Designing a minibinder against a trigger factor C-terminal domain-containing protein

An acidic protein surface poses a chemical problem: its carboxylates are costly to strip of water, yet a binder must get past them to reach the nonpolar side chains in between. The mostly helical site considered here mixed both kinds of group. It belonged to a trigger factor C-terminal domain-containing protein from Candidatus Saccharibacteria bacterium oral taxon 488. All structures and binding outcomes below were predictions, with no affinity measurements behind them.

The target sequence was: MNNDNTSQVNLDEALITVDQLREMGINLPEQQLQELAAHVQDTINERIGEEAVESLTGEQLEELITMQDSGAPGDQISEWLRTRVPDYEQIVEDNTMIVLGEVVDDIDAIQQPKSEADSE

The 92-residue starting binder was: SEESILSLVKRFIRLLERKLKENGADDPIEAFEEVEEIILEEAKENEEYDILERVLRILKRRFERIVKFNEGSGDLFEILRQFRRFFFFPFV

In silico complex, binder last:
Amino acid sequence: MNNDNTSQVNLDEALITVDQLREMGINLPEQQLQELAAHVQDTINERIGEEAVESLTGEQLEELITMQDSGAPGDQISEWLRTRVPDYEQIVEDNTMIVLGEVVDDIDAIQQPKSEADSE
Amino acid sequence: SEESILSLVKRFIRLLERKLKENGADDPIEAFEEVEEIILEEAKENEEYDILERVLRILKRRFERIVKFNEGSGDLFEILRQFRRFFFFPFV
Repeated sequence: MNNDNTSQVNLDEALITVDQLREMGINLPEQQLQELAAHVQDTINERIGEEAVESLTGEQLEELITMQDSGAPGDQISEWLRTRVPDYEQIVEDNTMIVLGEVVDDIDAIQQPKSEADSE
Repeated sequence: SEESILSLVKRFIRLLERKLKENGADDPIEAFEEVEEIILEEAKENEEYDILERVLRILKRRFERIVKFNEGSGDLFEILRQFRRFFFFPFV
């Protein structure tokens, strides 16, 4: 049983969407929510990269940097990392959960009901 | 104990940031080369010295493009931000 097509589609279907942020309770106008989703995605990807490279040998680091400098697409780099980094999928999941949790905490601190007065 | 290539590159980036902040953006390429010399001398006994040298050469080529891209602005913080994103943001 070898049906892995879902993993290829994940990169084309942005990991963080506006709808996902709304489902988490974030109340922002759509353009601001799009900007937040992009920022959250960048933050998640940076954390994944920092943790994933800790598993690489010097030769693998050189190969990765060469691919980046040559403009390799992100899904190619992600697949490359998946085959070389132990527990890569766990690293992705853990960092996604960490960043999303921080976003929710930050938004809850801003949107507390008592500070909202009656502007509506 | 042998310091890893990643650790050496992270130290390189930290030293480059410091050098650029001290000197401003007068000559970012010269600052890169000065820190490169320090790190390569520190690593001269490293078994992976040739790998470090090749990695730094790729980083230098990217840094030169970033400096050129920001040539009109002279914005040191933007140069450093773009360089750090190249290294820590592997998904391009």

Each candidate was made from, and compared with, the best design so far, called the parent. Substituted residues always belonged to the binder, and the partners they touched to the target.

The first candidate had arginine in place of Ile58 in helix 3 and alanine in place of Phe88 in helix 4. The isoleucine had rested against the target's Ile65, Thr66 and Asp69, the phenylalanine against Glu50. The predicted effect was strongly negative, and no reliable bound arrangement emerged. Removing nonpolar surface at both places may have cost more than a positive charge could repay.

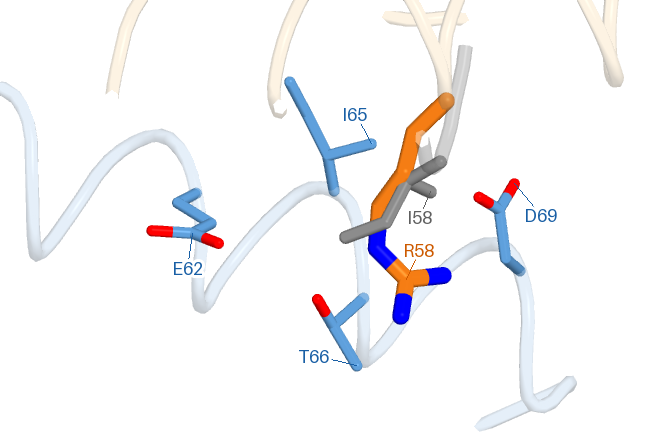
Arginine in place of Ile58 near the target's Glu62, Ile65, Thr66 and Asp69, with the old side chain gray, the new one orange and target residues blue. These views use one predicted model apiece and draw its polar contacts as dashes; a bond that most other predictions lack is treated as absent in the text.

Next came alanine in place of Leu6, which lay in helix 1 against the target's Val53 and Glu54. This was predicted to boost binding, and it became the parent. Alanine kept the Val53 contact, while the binder's Lys10 settled against Glu50 and Glu54 and hydrogen-bonded to the Glu50 backbone. The smaller side chain probably let helix 1 sit more snugly.

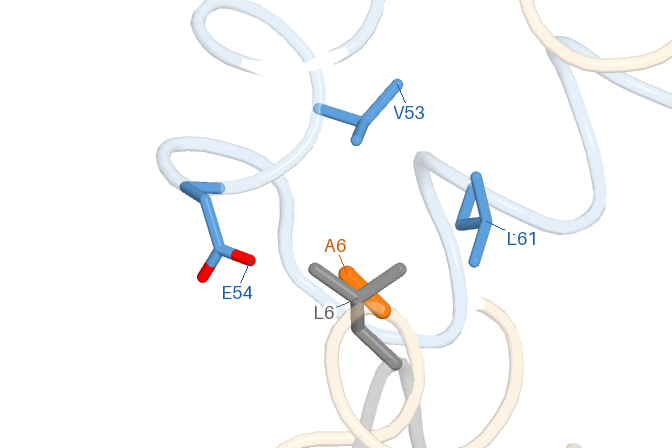
Alanine in place of Leu6, beside the target's Val53, Glu54 and Leu61.

Alanine was then tried in place of Val55, a helix 3 residue touching the target's Glu62. The candidate was predicted to bind worse. Alanine only grazed Ile65, and the binder's Phe86 lost its backbone hydrogen bond to Gln68, suggesting that a methyl group left this space underfilled.

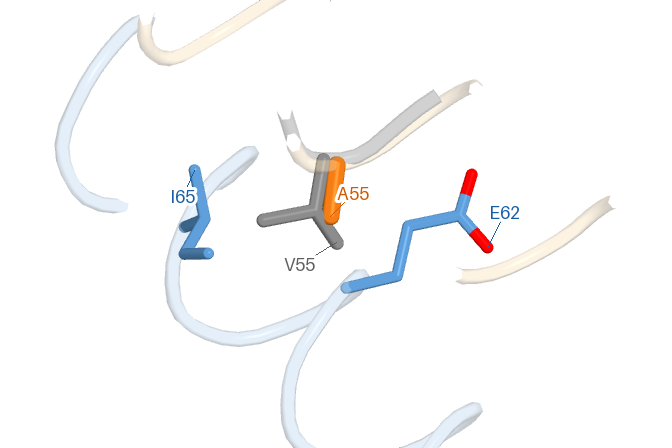
Alanine in place of Val55, with the target's Glu62 and Ile65.

Alanine in place of Lys10 was paired with tyrosine in place of Arg85 in helix 4. The old residues had formed salt bridges to the target's Glu54 and Asp42, respectively. Together the substitutions were predicted to diminish binding. Alanine still touched Glu54 but not Glu50, and tyrosine hardly reached Asp42. Lost reach or lost charge could have been responsible.

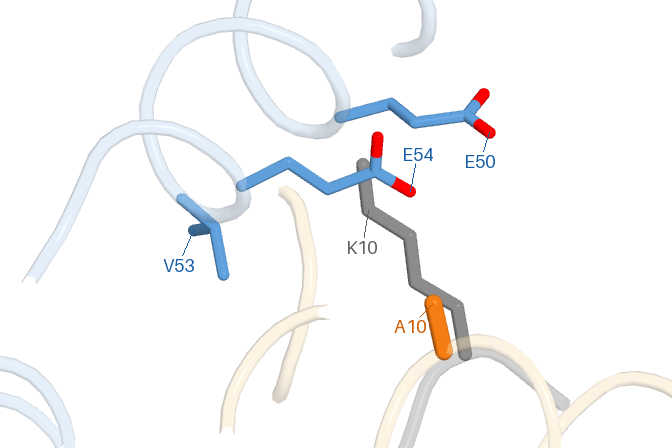
Alanine in place of Lys10, near the target's Glu50, Val53 and Glu54.

Another candidate had leucine in place of both Ile51, which met the target's Gly58 and Glu59 from helix 3, and Phe89, a loop residue then just brushing Gln68. The predicted effect was negative. Leu51 added Glu62 and Leu89 lay against Asn45 and Glu46, although the binder's Phe86 left Ile65. These mixed changes offered no clear explanation.

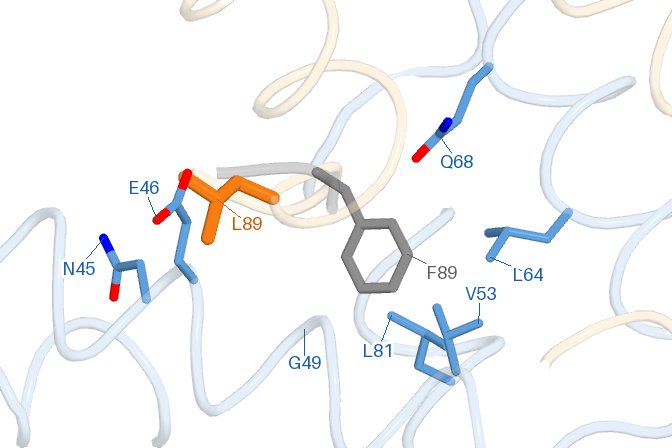
Leucine in place of Phe89, with target residues including Asn45, Glu46 and Gln68.

Glutamate in place of Leu59 came with glutamine in place of Arg84. The leucine, in helix 3, had touched the target's Ile65, and the arginine, in helix 4, had paired with Glu46. Predicted binding was far worse, with no dependable complex. A carboxylate facing a nonpolar patch on an acidic target was the likelier culprit, though a salt bridge had also been removed.

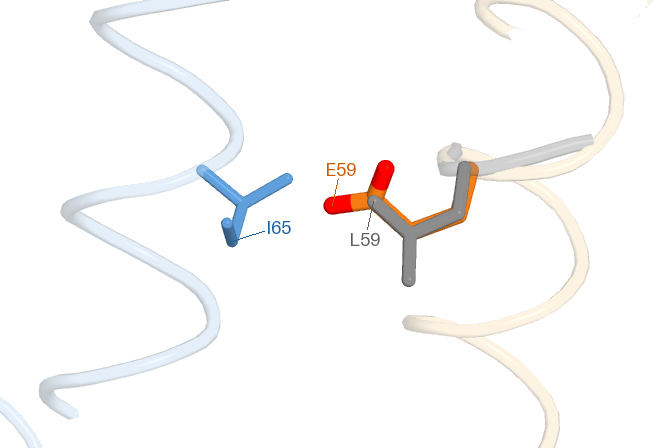
Glutamate in place of Leu59 by the target's Ile65, overlaid on the parent's pose.

The next candidate carried glutamate in place of Ala6, beside the target's Val53, and tyrosine in place of Phe87, which touched Leu61 and Ile65 from helix 4. It was predicted to bind worse. Glu6 came close to the like charge of Glu54, and Tyr87 kept only Ile65. Repulsion and poorer nonpolar contact were both plausible causes.

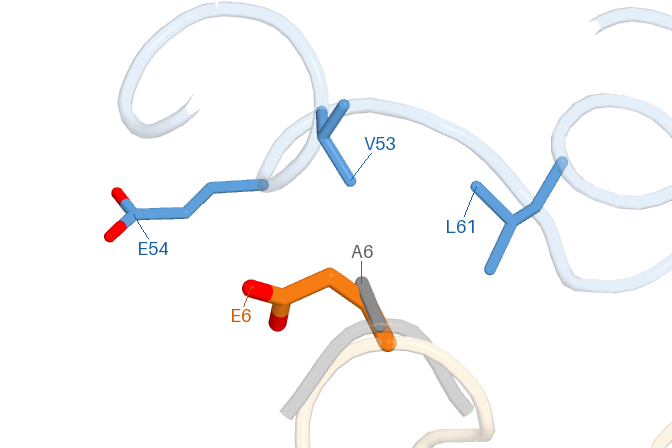
Glutamate in place of Ala6, near the target's Val53, Glu54 and Leu61.

Asparagine in place of Ser7, which skimmed the target's Glu54 from helix 1, accompanied tyrosine in place of Arg65, a helix 3 salt-bridge partner of Asp69. The predicted effect was about neutral, so the parent stayed. Asparagine remained peripheral and tyrosine found no lasting partner. The binder's Arg61 and Arg62 also paired with Asp69, perhaps making Arg65 redundant.

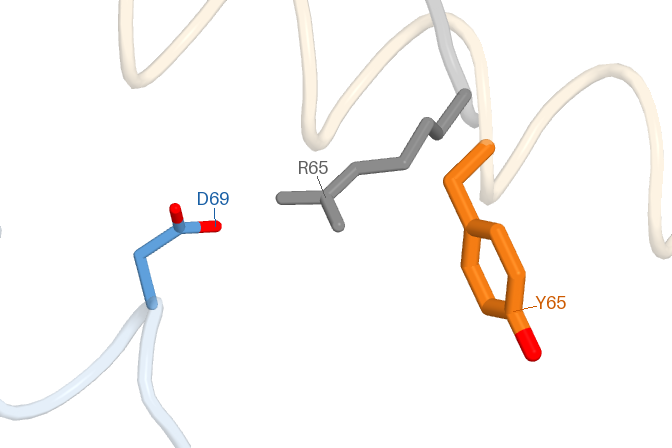
Tyrosine in place of Arg65, with the target's Asp69.

Threonine in place of Ile51, next to the target's Gly58 and Glu59, was combined with methionine in place of Phe88, which now covered Glu46, Gly49 and Glu50. The pair was predicted to diminish binding. Threonine retained only Gly58, and methionine made glancing contact with Asn45 and Glu46. Thinner coverage at either place could have explained the loss.

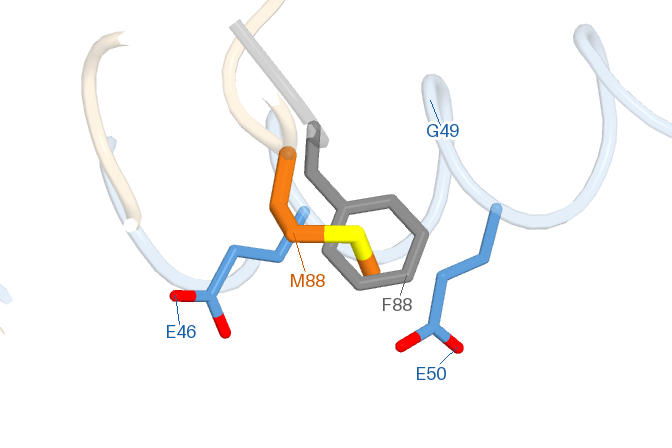
Methionine in place of Phe88, near the target's Glu46, Gly49 and Glu50.

Within helix 3, asparagine went in place of Val55, against the target's Glu62, and phenylalanine in place of Ile58, against Ile65 and Asp69. The predicted effect was negative. Asn55 hydrogen-bonded to the backbone of Gly58 and Glu62, but Phe58 shifted to Glu62, and the binder's Arg61 lost its bridge to Asp69. The new hydrogen bonds apparently did not offset the cost of burying an amide or displacing those contacts.

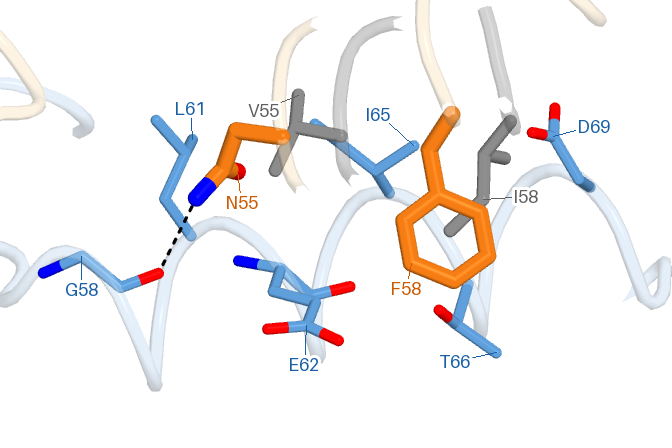
Asparagine in place of Val55 and phenylalanine in place of Ile58, with the target's Gly58, Leu61, Glu62, Ile65, Thr66 and Asp69.

Leucine alone was put in place of Phe88, the ring over the target's Glu46, Gly49 and Glu50. Predicted binding was essentially unchanged, and the parent was kept. Leucine held only Glu46, which suggested that neither the aromatic ring nor its full footprint was required.

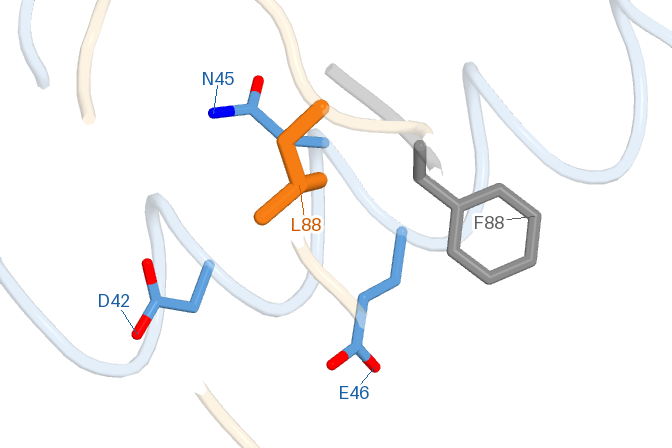
Leucine in place of Phe88 near the target's Asp42, Asn45 and Glu46, with the parent overlaid on the new pose.

Tyrosine in place of Val55, the neighbor of the target's Glu62, came with asparagine in place of Arg81, which grazed Asp42 from helix 4. This candidate was predicted to bind far worse and had no trustworthy docked structure. Since Arg81 had made so little contact, a ring too large for position 55 seemed the more probable cause.

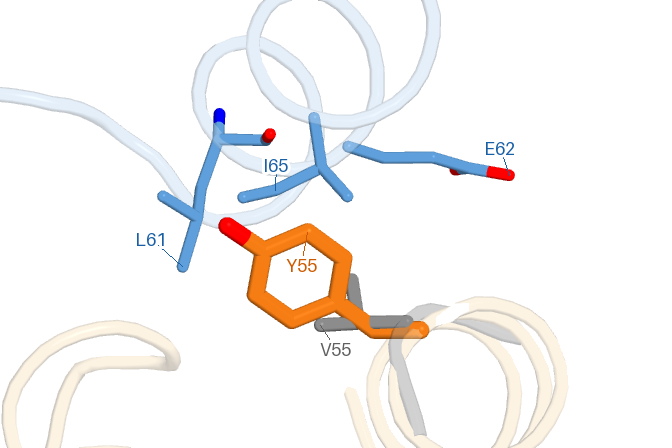
Tyrosine in place of Val55 by the target's Leu61, Glu62 and Ile65, overlaid on the parent's pose.

Methionine in place of Ile5, which touched the target's Gly58 from helix 1, was joined by threonine in place of Ile58, against Ile65 and Asp69. The predicted effect was roughly neutral, leaving the parent in place. Methionine also reached Leu61, while threonine kept both partners, perhaps because it shares isoleucine's branching at the beta carbon.

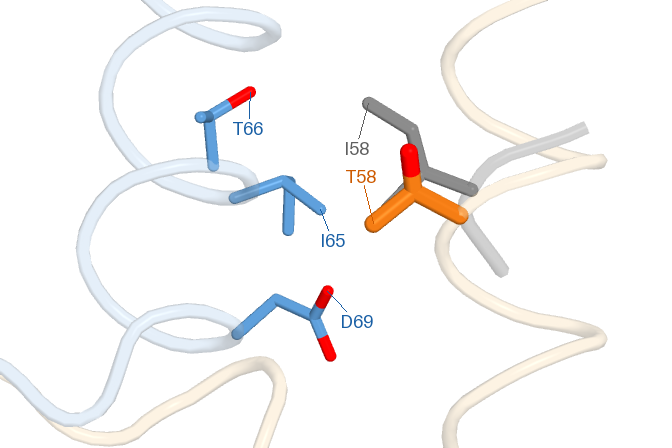
Threonine in place of Ile58, with the target's Ile65, Thr66 and Asp69.

Leucine was then put in place of Lys10, which engaged the target's Glu50 and Glu54, and proline in place of Phe91, a loop residue touching its Ile48, Leu81 and Tyr88. The candidate was predicted to bind better and became the parent. Leucine covered Glu50, Val53 and Glu54, while proline merely brushed Asn45. The binder's Val9 met Leu61 and its Arg14 bridged to Glu50. Better nonpolar contact or a stiffer tail may have helped, but neither substitution was tested alone.

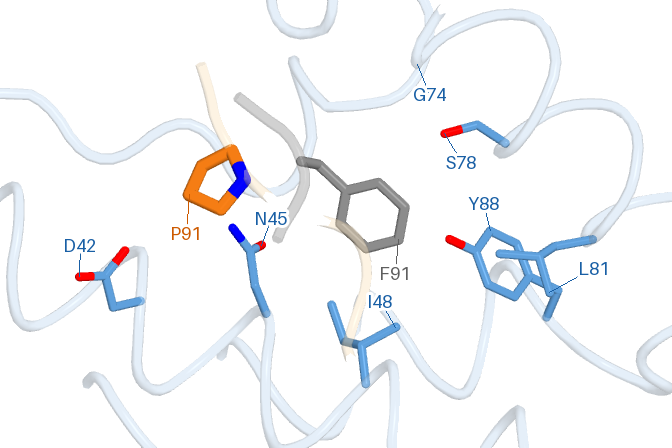
Proline in place of Phe91, with target residues including Asn45, Ile48, Leu81 and Tyr88.

In helix 1, phenylalanine went in place of Val9, against the target's Leu61, and lysine in place of Leu10, against Glu50, Val53 and Glu54. This was predicted to diminish binding. Lysine regained its salt bridge and hydrogen bond, and phenylalanine spanned Val53, Leu61 and Ile65. The added contacts did not explain the result, though the ring may have been crowded or the lysine costly to desolvate.

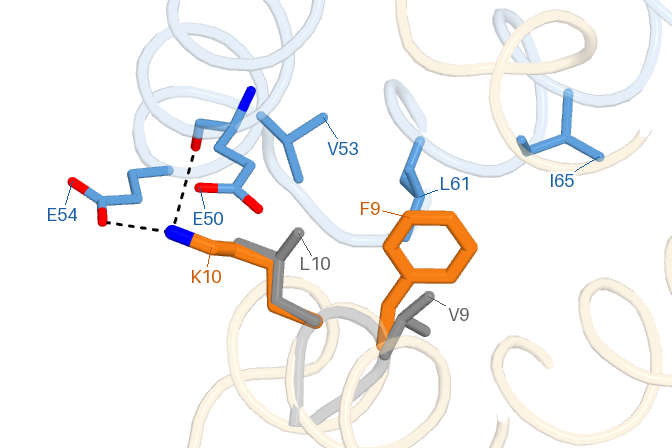
Phenylalanine in place of Val9 and lysine in place of Leu10, with the target's Glu50, Val53, Glu54, Leu61 and Ile65.

Valine in place of Ile5 shortened the side chain facing the target's Gly58. The candidate was predicted to bind about as well as the parent, which was retained. Valine still reached Gly58, so the extra carbon seemed dispensable.

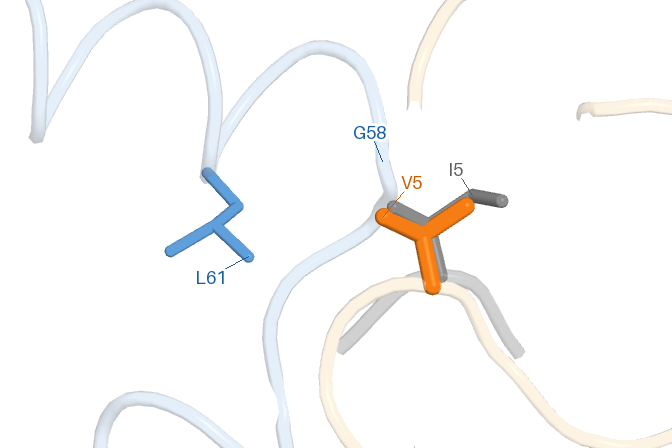
Valine in place of Ile5, near the target's Gly58 and Leu61.

Proline in place of Phe87, then touching the target's Val53 and Ile65, was paired with threonine in place of Val92, the terminal residue grazing Asn2. The predicted effect was negative. Proline's backbone hydrogen-bonded to Gln68, but the ring's contacts vanished, and threonine had no consistent partner. Uncovering the nonpolar patch or distorting helix 4 probably mattered most.

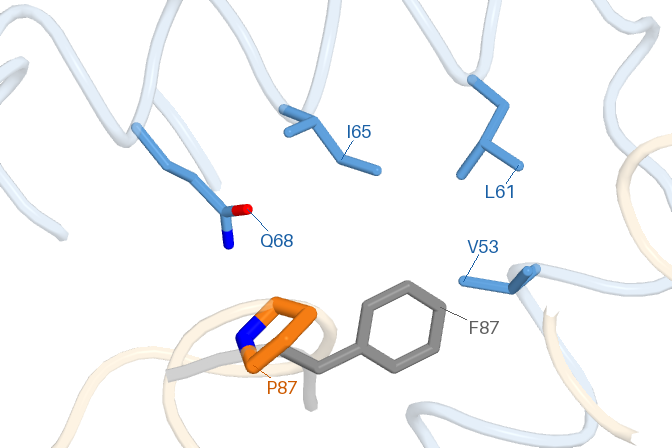
Proline in place of Phe87, with the target's Val53, Leu61, Ile65 and Gln68.

Isoleucine in place of Val55, against the target's Glu62, came with leucine in place of Arg84, the partner of Glu46. The pair was predicted to boost binding and was carried forward. Ile55 reached Leu61 as well as Glu62, Leu84 scarcely touched Glu46, and the binder's Arg85 drew against Asp42. A fuller fit at position 55 was a plausible reason, although that substitution was not isolated.

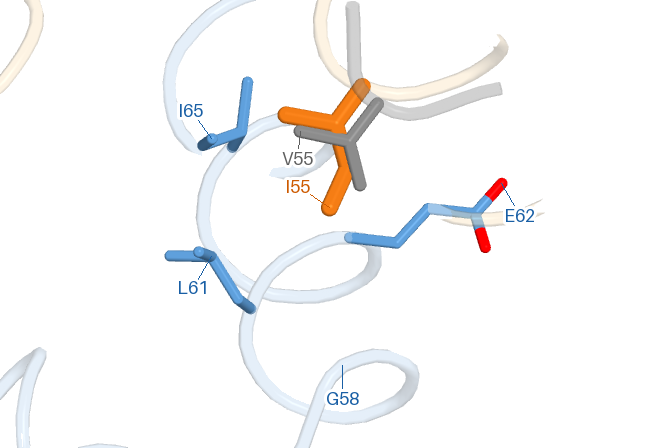
Isoleucine in place of Val55, with the target's Gly58, Leu61, Glu62 and Ile65.

That candidate was the best overall. With Ala6, Leu10, Ile55, Leu84 and Pro91, it was predicted to bind far better than the starting design, through a confidently modelled interface.

Its sequence was: SEESIASLVLRFIRLLERKLKENGADDPIEAFEEVEEIILEEAKENEEYDILERILRILKRRFERIVKFNEGSGDLFEILRQFLRFFFFPPV

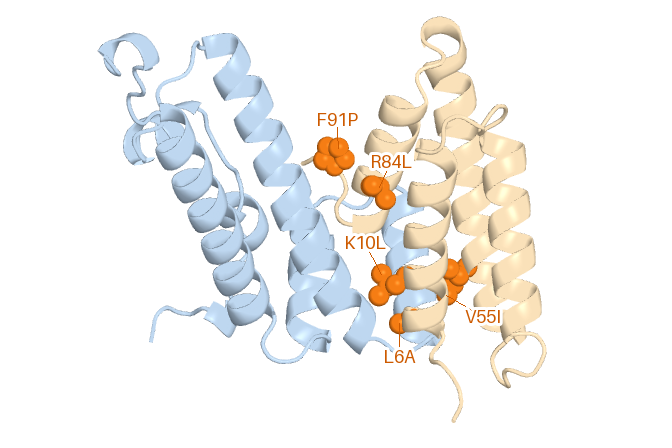
The final complex, with the target pale blue, the binder pale orange and side chains that differ from the start as orange spheres.

The predictions favored well-fitted nonpolar side chains over the target's Val53, Leu61 and Ile65. On the binder, that meant a small residue at position 6, a medium branched one at 55 and, on evidence from paired substitutions, valine at 9, leucine at 10 and 59, isoleucine or threonine at 58, and phenylalanine at 87. Ile51 covered the target's Gly58 and Glu59, while positions 5 and 88 tolerated other nonpolar residues.

Around this core, the favored designs kept binder arginines at 54, 61, 62 and 85, facing the target's Glu62, Asp69 and Asp42, although the salt bridges from 10, 65 and 84 appeared expendable. The predictions argued against alanine at 55 and, less directly, against glutamate at 6 or 59, aromatic rings at 9, 55 or 58, arginine at 58 and proline at 87.